The target is HPr from Succinivibrionaceae, a member of the family of small phosphate carriers in the bacterial phosphotransferase system. The site spans several strands, nearby loops and a helical stretch near the C-terminus.

Target sequence: MSLEMDIEINGKHGLHVRPCASLVKICNSDPEVKVKIRNTSENSPYVDGKSMMQVSTLRASYGQTLHFVIDGNNATQMAERIAEFLSRLD

The binder is an antibody Fv, with heavy and light chains each numbered sequentially.

Starting design: VH: QVQLVQSGAEVKKPGASVKVSCKASGYRIIVYAMHWVRQAPGQGLEWMGRIGNGGSPPKYAPRLQDRVTMTRDTSTSTVYMELSSLRSEDTAVYYCARMNFYTSDGYWGQGTTVTVSS VL: DVVMTQSPLSLPVTLGQPASISCKSSQSLLYFRGNSRLHWFQQRPGQSPRRLIYKASNRASGVPDRFSGSGSGTDFTLKISRVEAEDVGVYYCMQHRHPLATFGQGTRLEIK

Structure prediction before any mutation:
């Protein structure tokens, strides 16, 4: 199963170090689900959502848009967790 | 199974506001954007805006942005579209729709007729 | 604003014959890796719209294979290889160049 989504960052501090770590933890919560992420506002390449080093390069700030590609049997559940997390960014 | 059920028909006077509800079942509404599309009698489809997923702020069609507000209540699984300062040209059927540009899925509500008359 | 222009606006077709609808965008709809942010919708008389095609050329679930979409960037085409009576309705293209969207004017398909 494959799912794609766009999320605009509405947290005033963006995706800084602490939320990056939380996002990586969520992406690692299911080993059977793959997550690729890009910052479309910066026209970045896709990064592995399970790698803290790679996710930190996204540099998503307030108002920028991330694009997710999520593959796996539980892709919908992973998408829900990511969307709920990002909806609560400060 | 995904279902979108809209509130009933409304009759309003010019200058009033209308708030149309769209109750979603079969999924969690924070995960997907909800679009609003209207259709005046005998006319084509007009995109009004969308309330975004995952905390994304709402975006509105420029010609409506001063009068439209879209909100959601995750506890009742309901999305709302409010249009203020109604005019006769706002007489239309209003649809909510879950559309994902990247996948095959697409779900539409049954439509809500709003009539604006003196 | 991205303007979507459809032609023809009225399309009478003989049952069993092909139909073709053009949609042109005032701006490029290209997205990552050559994908185009273009959808096609069908609205049968008295019904809510339904999506036929997403990303210019992909059929939505449950859509018969006689429907096909093609094109990229600014020029797009919806084709029906053999028109059936149930295909009567109005067809719309829609662009979704995030964060905004716009519909074309619609093409009314009728059996003559």
């Amino acid at each position: 199963m494959s799912l794609e989504m766009d999320i605009e960052i509405n947290g005033k501090h963006g995706l800084h170090v602490r939320p990056c770590a939380s996002l990586v933890k969520i992406c690692n919560s299911d080993p059977e689900v793959k997550v690729k992420i890009r910052n479309t506002s910066e026209n970045s390449p896709y990064v592995d959502g399970k790698s803290m080093m790679q996710v930190s390069t996204l540099r998503a700030s307030y108002g920028q848009t991330l694009h997710f590609v999520i593959d796996g049997n539980n892709a919908t559940q992973m998408a829900e967790r990511i969307a709920e997390f990002l909806s609560r960014l400060d | 199974q995904v279902q979108l059920v809209q509130s009933g028909a409304e009759v309003k006077k010019p200058g009033a506001s209308v708030k149309v509800s769209c109750k979603a079942s079969g999924y969690r509404i924070i995960v997907y954007a909800m679009h609003w599309v209207r259709q005046a009698p005998g006319q084509g489809l007009e995109w009004m805006g969308r309330i975004g997923n995952g905390g994304s702020p709402p975006k509105y069609a420029p010609r409506l942005q001063d009068r439209v507000t879209m909100t959601r209540d995750t506890s009742t699984s309901t999305v709302y579209m409010e249009l203020s300062s109604l005019r006769s040209e706002d007489t239309a059927v209003y649809y909510c729709a879950r559309m994902n540009f990247y996948t095959s899925d697409g779900y539409w509500g049954q439509g809500t007729t709003v009539t604006v008359s003196s | 604003d991205v303007v979507m222009t459809q032609s023809p606006l009225s399309l009478p077709v003989t049952l069993g014959q092909p139909a073709s609808i053009s949609c042109k965008s005032s701006q490029s709809l290209l997205y990552f890796r050559g994908n185009s942010r273009l959808h096609w919708f069908q609205q049968r008389p008295g019904q809510s719209p339904r999506r036929l095609i997403y990303k210019a050329s992909n059929r939505a679930s449950g859509v018969p294979d006689r429907f096909s979409g093609s094109g990229s960037g600014t020029d797009f085409t919806l084709k029906i290889s053999r028109v059936e009576a149930e295909d009567v309705g109005v067809y719309y293209c829609m662009q979704h160049r995030h964060p905004l969207a716009t519909f074309g004017q619609g093409t009314r398909l009728e059996i003559k």

All structures and binding effects here are predicted, and none comes from experiment. Each candidate is made from the best design so far, the incumbent, and compared with it.

## Candidate 1: heavy G55→L

Heavy G55, in CDR-H2, only grazes target E8, N10 and S87. With G55→L, the variant is predicted to bind far less strongly than the incumbent, here the starting design.

No reliable pose emerges. Glycine fits tight spaces and adopts backbone angles that other residues resist, so it may matter even where it touches little.

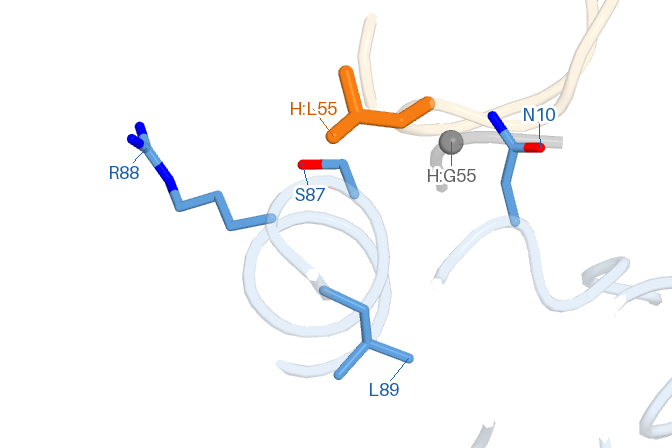
Heavy G55→L laid onto the earlier pose near target N10, S87 and R88, with the old side chain gray, the new one orange and target residues blue. Here and below, any dashes link polar atoms that lie close in one sampled model; the discussion ignores those that don't recur across predictions.

## Candidate 2: heavy I30→L and G54→F

Heavy I30, in CDR-H1, rests against target S87, and heavy G54, in CDR-H2, makes a backbone-to-backbone hydrogen bond with the same serine. We assess I30→L and G54→F together. Predicted verdict: a large loss.

The antibody cannot be placed with confidence. A phenyl ring may crowd the two backbones apart, but this pair alone cannot tell us which swap is responsible.

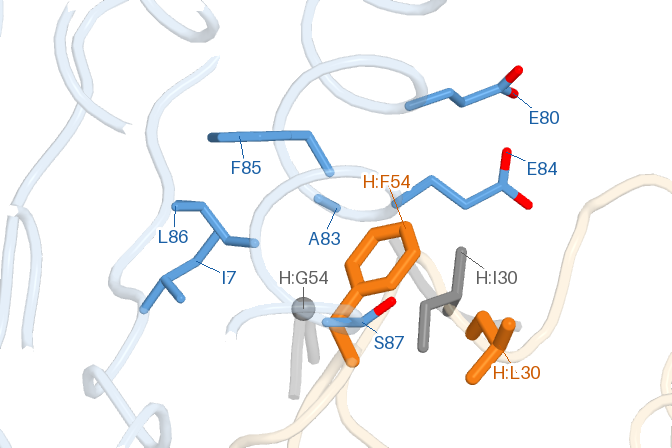
Heavy I30→L and G54→F laid onto the earlier pose, with target I7, A83, E84 and S87.

## Candidate 3: light Y31→D

Light Y31, in CDR-L1, hydrogen-bonds to target H67. If Y31→D is introduced, binding is predicted to improve, and this becomes the incumbent.

The aspartate makes no lasting contact with the target. Instead, light R33 now lies against target E4 and forms a salt bridge with it, while heavy I30 gains contact with target E84. The benefit is probably indirect, with the smaller residue letting the loop settle differently.

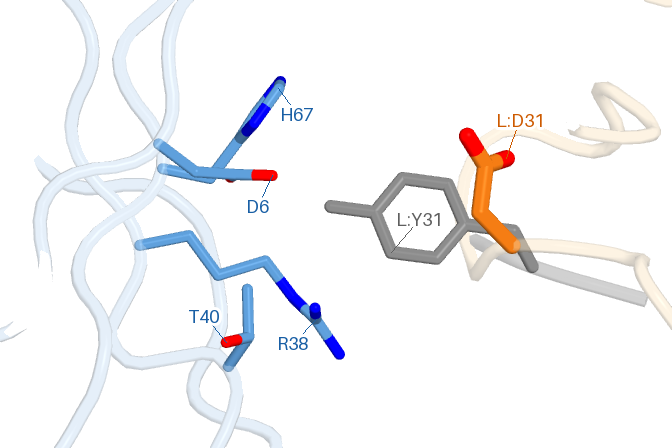
Light Y31→D with target D6, R38, T40 and H67.

## Candidate 4: heavy S56→G

Heavy S56, in CDR-H2, sits against target E8 and hydrogen-bonds to its backbone. The S56→G variant is expected to bind much more weakly than the incumbent.

Its pose is uncertain. Glycine has no hydroxyl to offer the target backbone and may also loosen the loop, either of which could account for the loss.

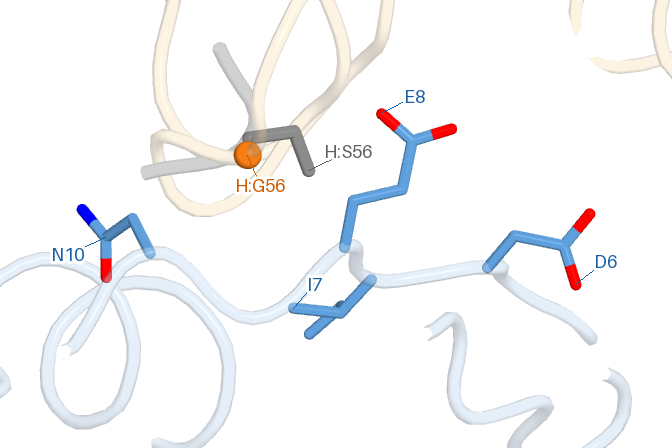
Heavy S56→G with target D6, I7, E8 and N10.

## Candidate 5: light F32→S

Light F32, in CDR-L1, leans on target R38 and Y46. We assess F32→S. Computed verdict: a loss, so phenylalanine stays.

Serine hydrogen-bonds to target R38, but the ring's packing is gone. Light R33 also loses its packing against target E4, while heavy V31 gains contact with target A79. One polar bond seems a poor trade for a broad aromatic surface.

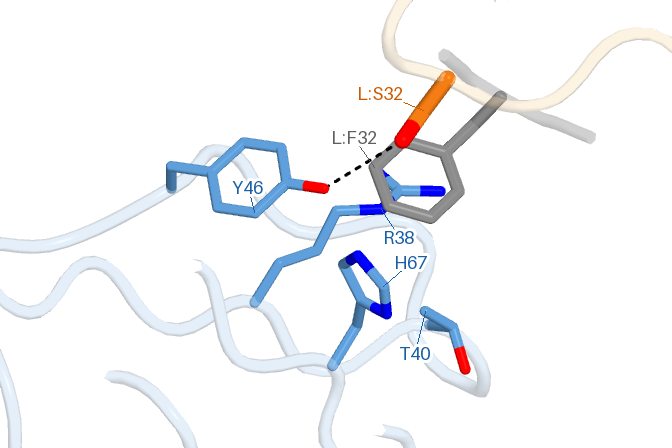
Light F32→S with target R38, T40, Y46 and H67.

## Candidate 6: heavy G54→Y

Heavy G54 holds its backbone hydrogen bond to target S87. If G54→Y is introduced, the prediction is a severe impairment of binding.

There is no trustworthy pose to inspect. Bonding between backbones demands a close approach, which probably leaves no room for a tyrosine ring.

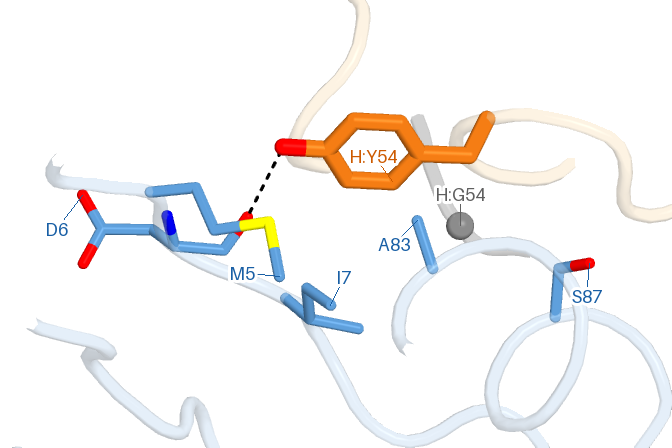
Heavy G54→Y with target M5, I7, A83 and S87.

## Candidate 7: heavy G55→T and light F32→Y

In the incumbent, the backbone of heavy G55 hydrogen-bonds to target N10, and light F32 touches target R38 and Y46. With G55→T and F32→Y together, modelled binding is far weaker.

No dependable arrangement is found. Branched threonine is the likelier cause, given how leucine fares at heavy 55, but neither swap is tested alone.

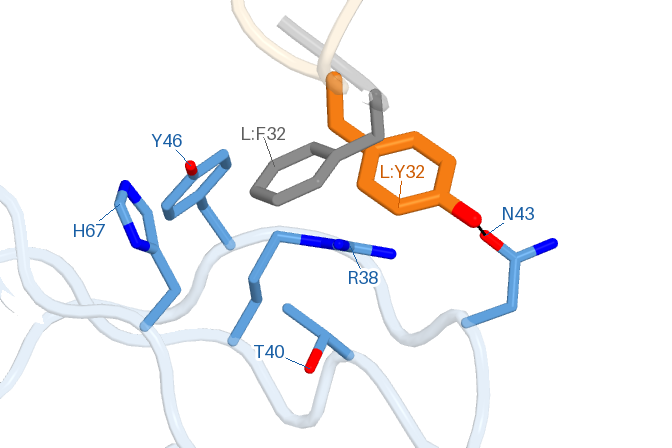
Light F32→Y with target R38, N43, Y46 and H67.

## Candidate 8: heavy S56→Y

We return to heavy S56, which contacts target E8 and bonds to its backbone, and assess S56→Y. Predicted verdict: a large loss.

The new contacts cannot be read reliably. Tyrosine keeps a hydroxyl but carries it much farther out. Since glycine also fares badly, the position appears to need a polar group on a short side chain.

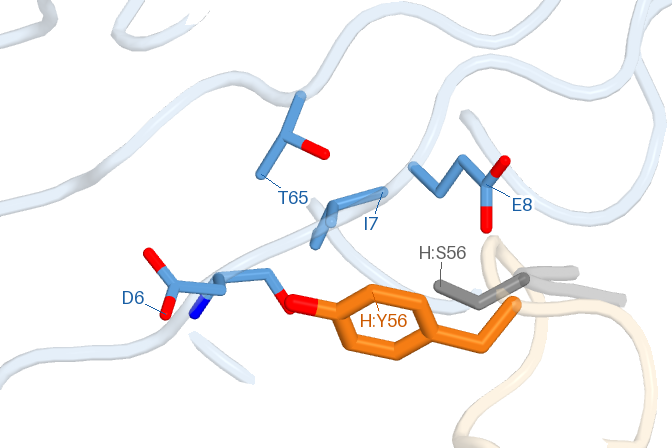
Heavy S56→Y with target D6, I7, E8 and T65.

## Candidate 9: heavy R28→K and light R37→L

Heavy R28, in CDR-H1, forms salt bridges with target E80 and E84, and light R37, in CDR-L1, forms one with target D6. If R28→K and R37→L are introduced, binding is expected to suffer greatly.

The complex has no convincing pose. Lysine keeps the charge but may span the glutamates less well than arginine's broad tip, while leucine cannot form a salt bridge at all. Either swap, or both, could be responsible.

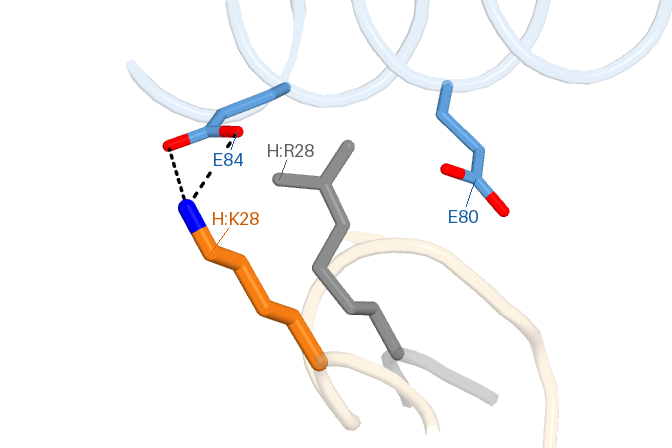
Heavy R28→K with target E80 and E84.

## Candidate 10: heavy G54→F

Here G54→F comes alone, at the heavy-chain glycine bonded to the backbone of target S87. The variant is predicted to bind far less strongly than the incumbent.

Its placement is unresolved. This swap is damaging without heavy I30→L, whose own effect remains unknown. Both aromatic replacements suggest that heavy 54 needs glycine's small size or its backbone freedom.

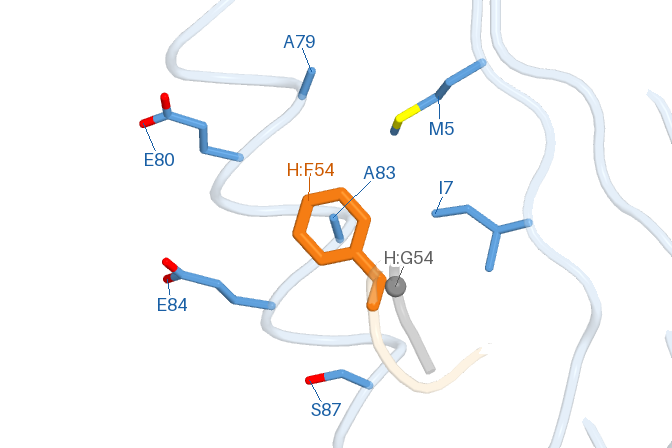
Heavy G54→F laid onto the earlier pose, with target M5, I7, A83 and S87.

## Candidate 11: heavy P57→I

Heavy P57, in CDR-H2, rests on target E8. We assess P57→I. Modelled verdict: a large loss.

No credible pose results. Isoleucine is also nonpolar, so what is missed may be proline's compact ring and its restraint on the shape of the loop.

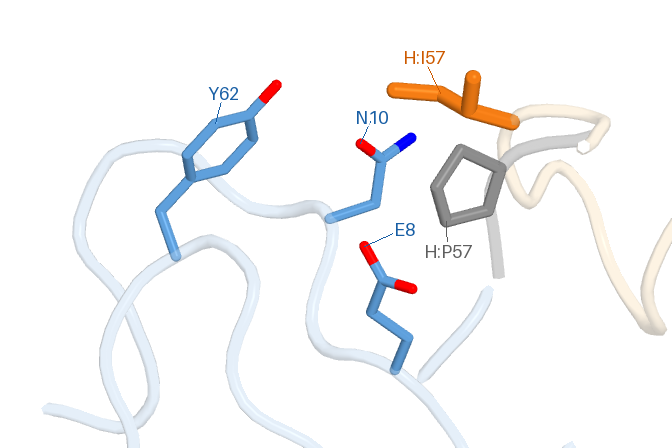
Heavy P57→I laid onto the earlier pose, with target E8, N10 and Y62.

## Candidate 12: heavy Y102→R

Heavy Y102, in CDR-H3, lies against target E4 and H67 and hydrogen-bonds to target D6. If Y102→R is introduced, the computed verdict is impairment, and tyrosine stays.

Arginine forms a salt bridge with target D6 and still touches H67, but no longer E4. Light F32 loses its packing with target Y46, as does light R33 with target E4, although heavy I30 and V31 pick up target A83 and A79, respectively. A matching charge apparently does not make up for the ring's fit.

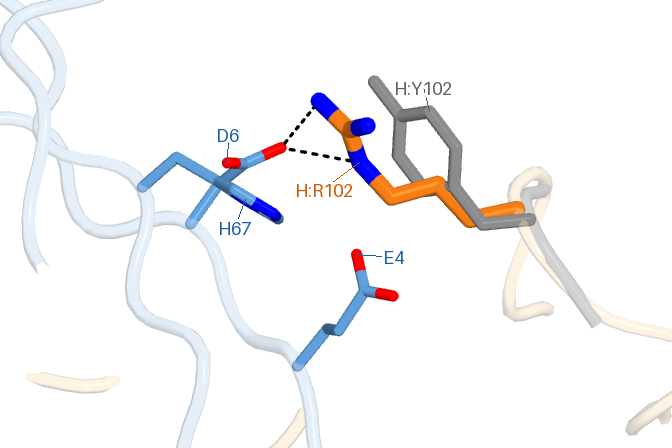
Heavy Y102→R, the old binder laid onto the new pose, with target E4, D6 and H67.

## Candidate 13: heavy N53→P

Heavy N53, in CDR-H2, hydrogen-bonds to the backbone of target D6. The N53→P variant is predicted to bind more strongly than the incumbent, so this swap is carried forward with light Y31→D.

Proline nestles against target I7. Heavy I30 gains contact with target A83, and heavy V31 with target L3 and A79. The bond from heavy G55 to target N10 drops away, along with the packing of light R33 on target E4. Added nonpolar contact, perhaps helped by a stiffer loop, seems to outweigh the lost hydrogen bonds.

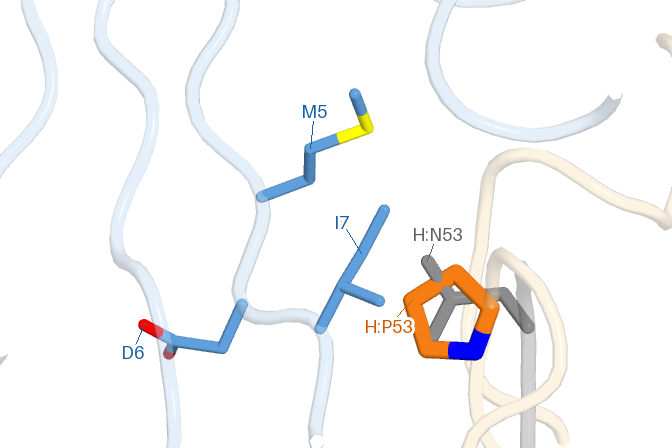
Heavy N53→P with target M5, D6 and I7.

## Candidate 14: heavy R28→T and G55→R

Heavy R28 lies along target E80 and forms salt bridges with it and E84, while heavy G55 now only brushes target E8, N10 and S87. We assess R28→T with G55→R. Predicted verdict: a large loss.

The binding mode is unclear. Threonine cannot keep the salt bridges, and arginine may crowd or distort CDR-H2, but the two effects cannot be separated.

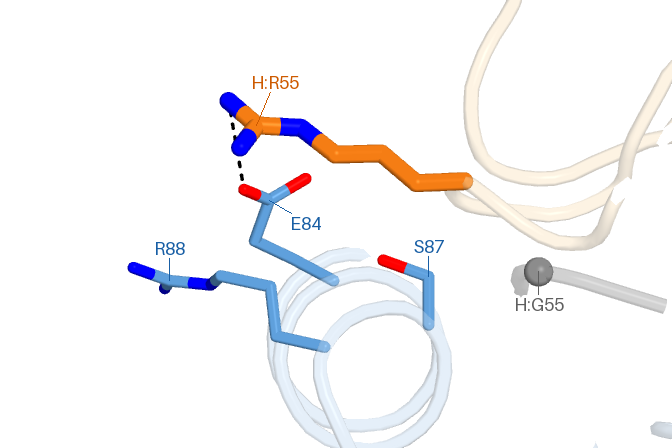
Heavy G55→R with target E84, S87 and R88.

## Candidate 15: light R37→D and H98→Y

In the present incumbent, neither light R37 nor light H98, in CDR-L3, keeps a stable contact with the target. If R37→D and H98→Y are introduced, binding is predicted to improve, and both swaps are kept.

Light Y98 sits against target E8 and hydrogen-bonds to it, while light D37 has no regular target partner. Tyrosine's longer reach is a plausible explanation, but the gain belongs to the pair, since the aspartate could act indirectly.

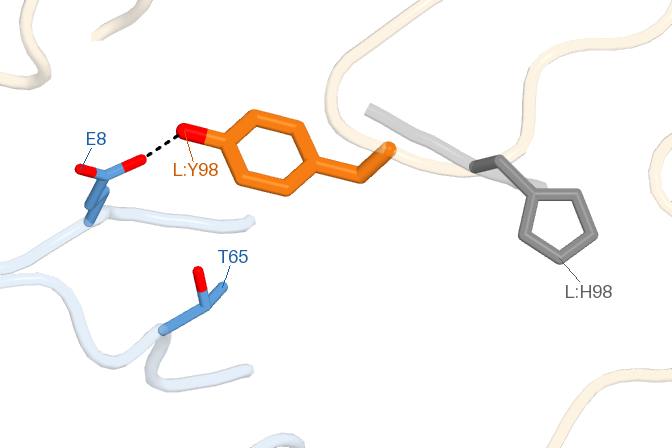
Light H98→Y with target E8 and T65.

## The resulting design

The best design overall is candidate 15, which carries heavy N53→P and light Y31→D, R37→D and H98→Y. It ranks far above the start in predicted binding, and its interface is modelled with confidence.

Final design: VH: QVQLVQSGAEVKKPGASVKVSCKASGYRIIVYAMHWVRQAPGQGLEWMGRIGPGGSPPKYAPRLQDRVTMTRDTSTSTVYMELSSLRSEDTAVYYCARMNFYTSDGYWGQGTTVTVSS VL: DVVMTQSPLSLPVTLGQPASISCKSSQSLLDFRGNSDLHWFQQRPGQSPRRLIYKASNRASGVPDRFSGSGSGTDFTLKISRVEAEDVGVYYCMQHRYPLATFGQGTRLEIK

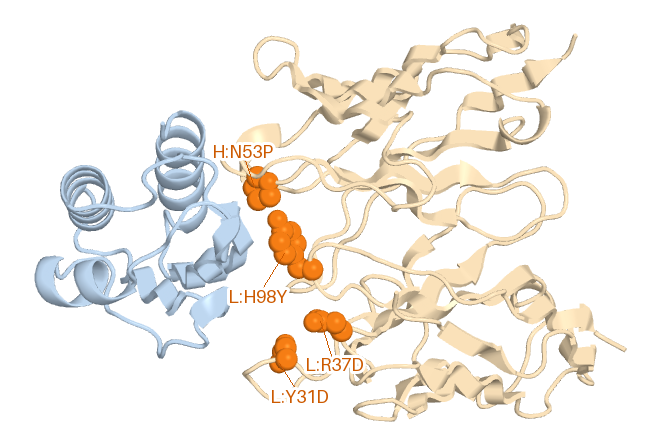
The whole final complex, with the target pale blue, the binder pale orange and side chains that differ from the start as orange spheres.

## What this target wants

The predictions favor a compact CDR-H2. Heavy P53 covers target I7, heavy G54 and G55 bond through their backbones to target S87 and N10, and heavy S56 and P57 meet target E8. Every candidate that alters heavy 54 to 57 fares far worse, so avoid bulk at the glycines and keep the short serine and the proline.

Around this loop, the predictions favor positive side chains facing the target's acids: heavy R28 at target E80 and E84, heavy K59 at target E8, and light R33 at target E4. Nonpolar heavy I30 and V31 suit the patch around target L3, A79 and A83. These preferences rest mainly on modelled contacts, since none of these positions is changed alone.

Along the strands, the predictions favor aromatic rings: heavy Y102 over target E4, D6 and H67, light F32 against target R38, and probably light Y98 at target E8. Avoid trading the first two for a lone salt bridge or hydrogen bond. At light 31, however, aspartate is favored over tyrosine despite having no steady target contact, so judge each swap by its effect on the whole interface.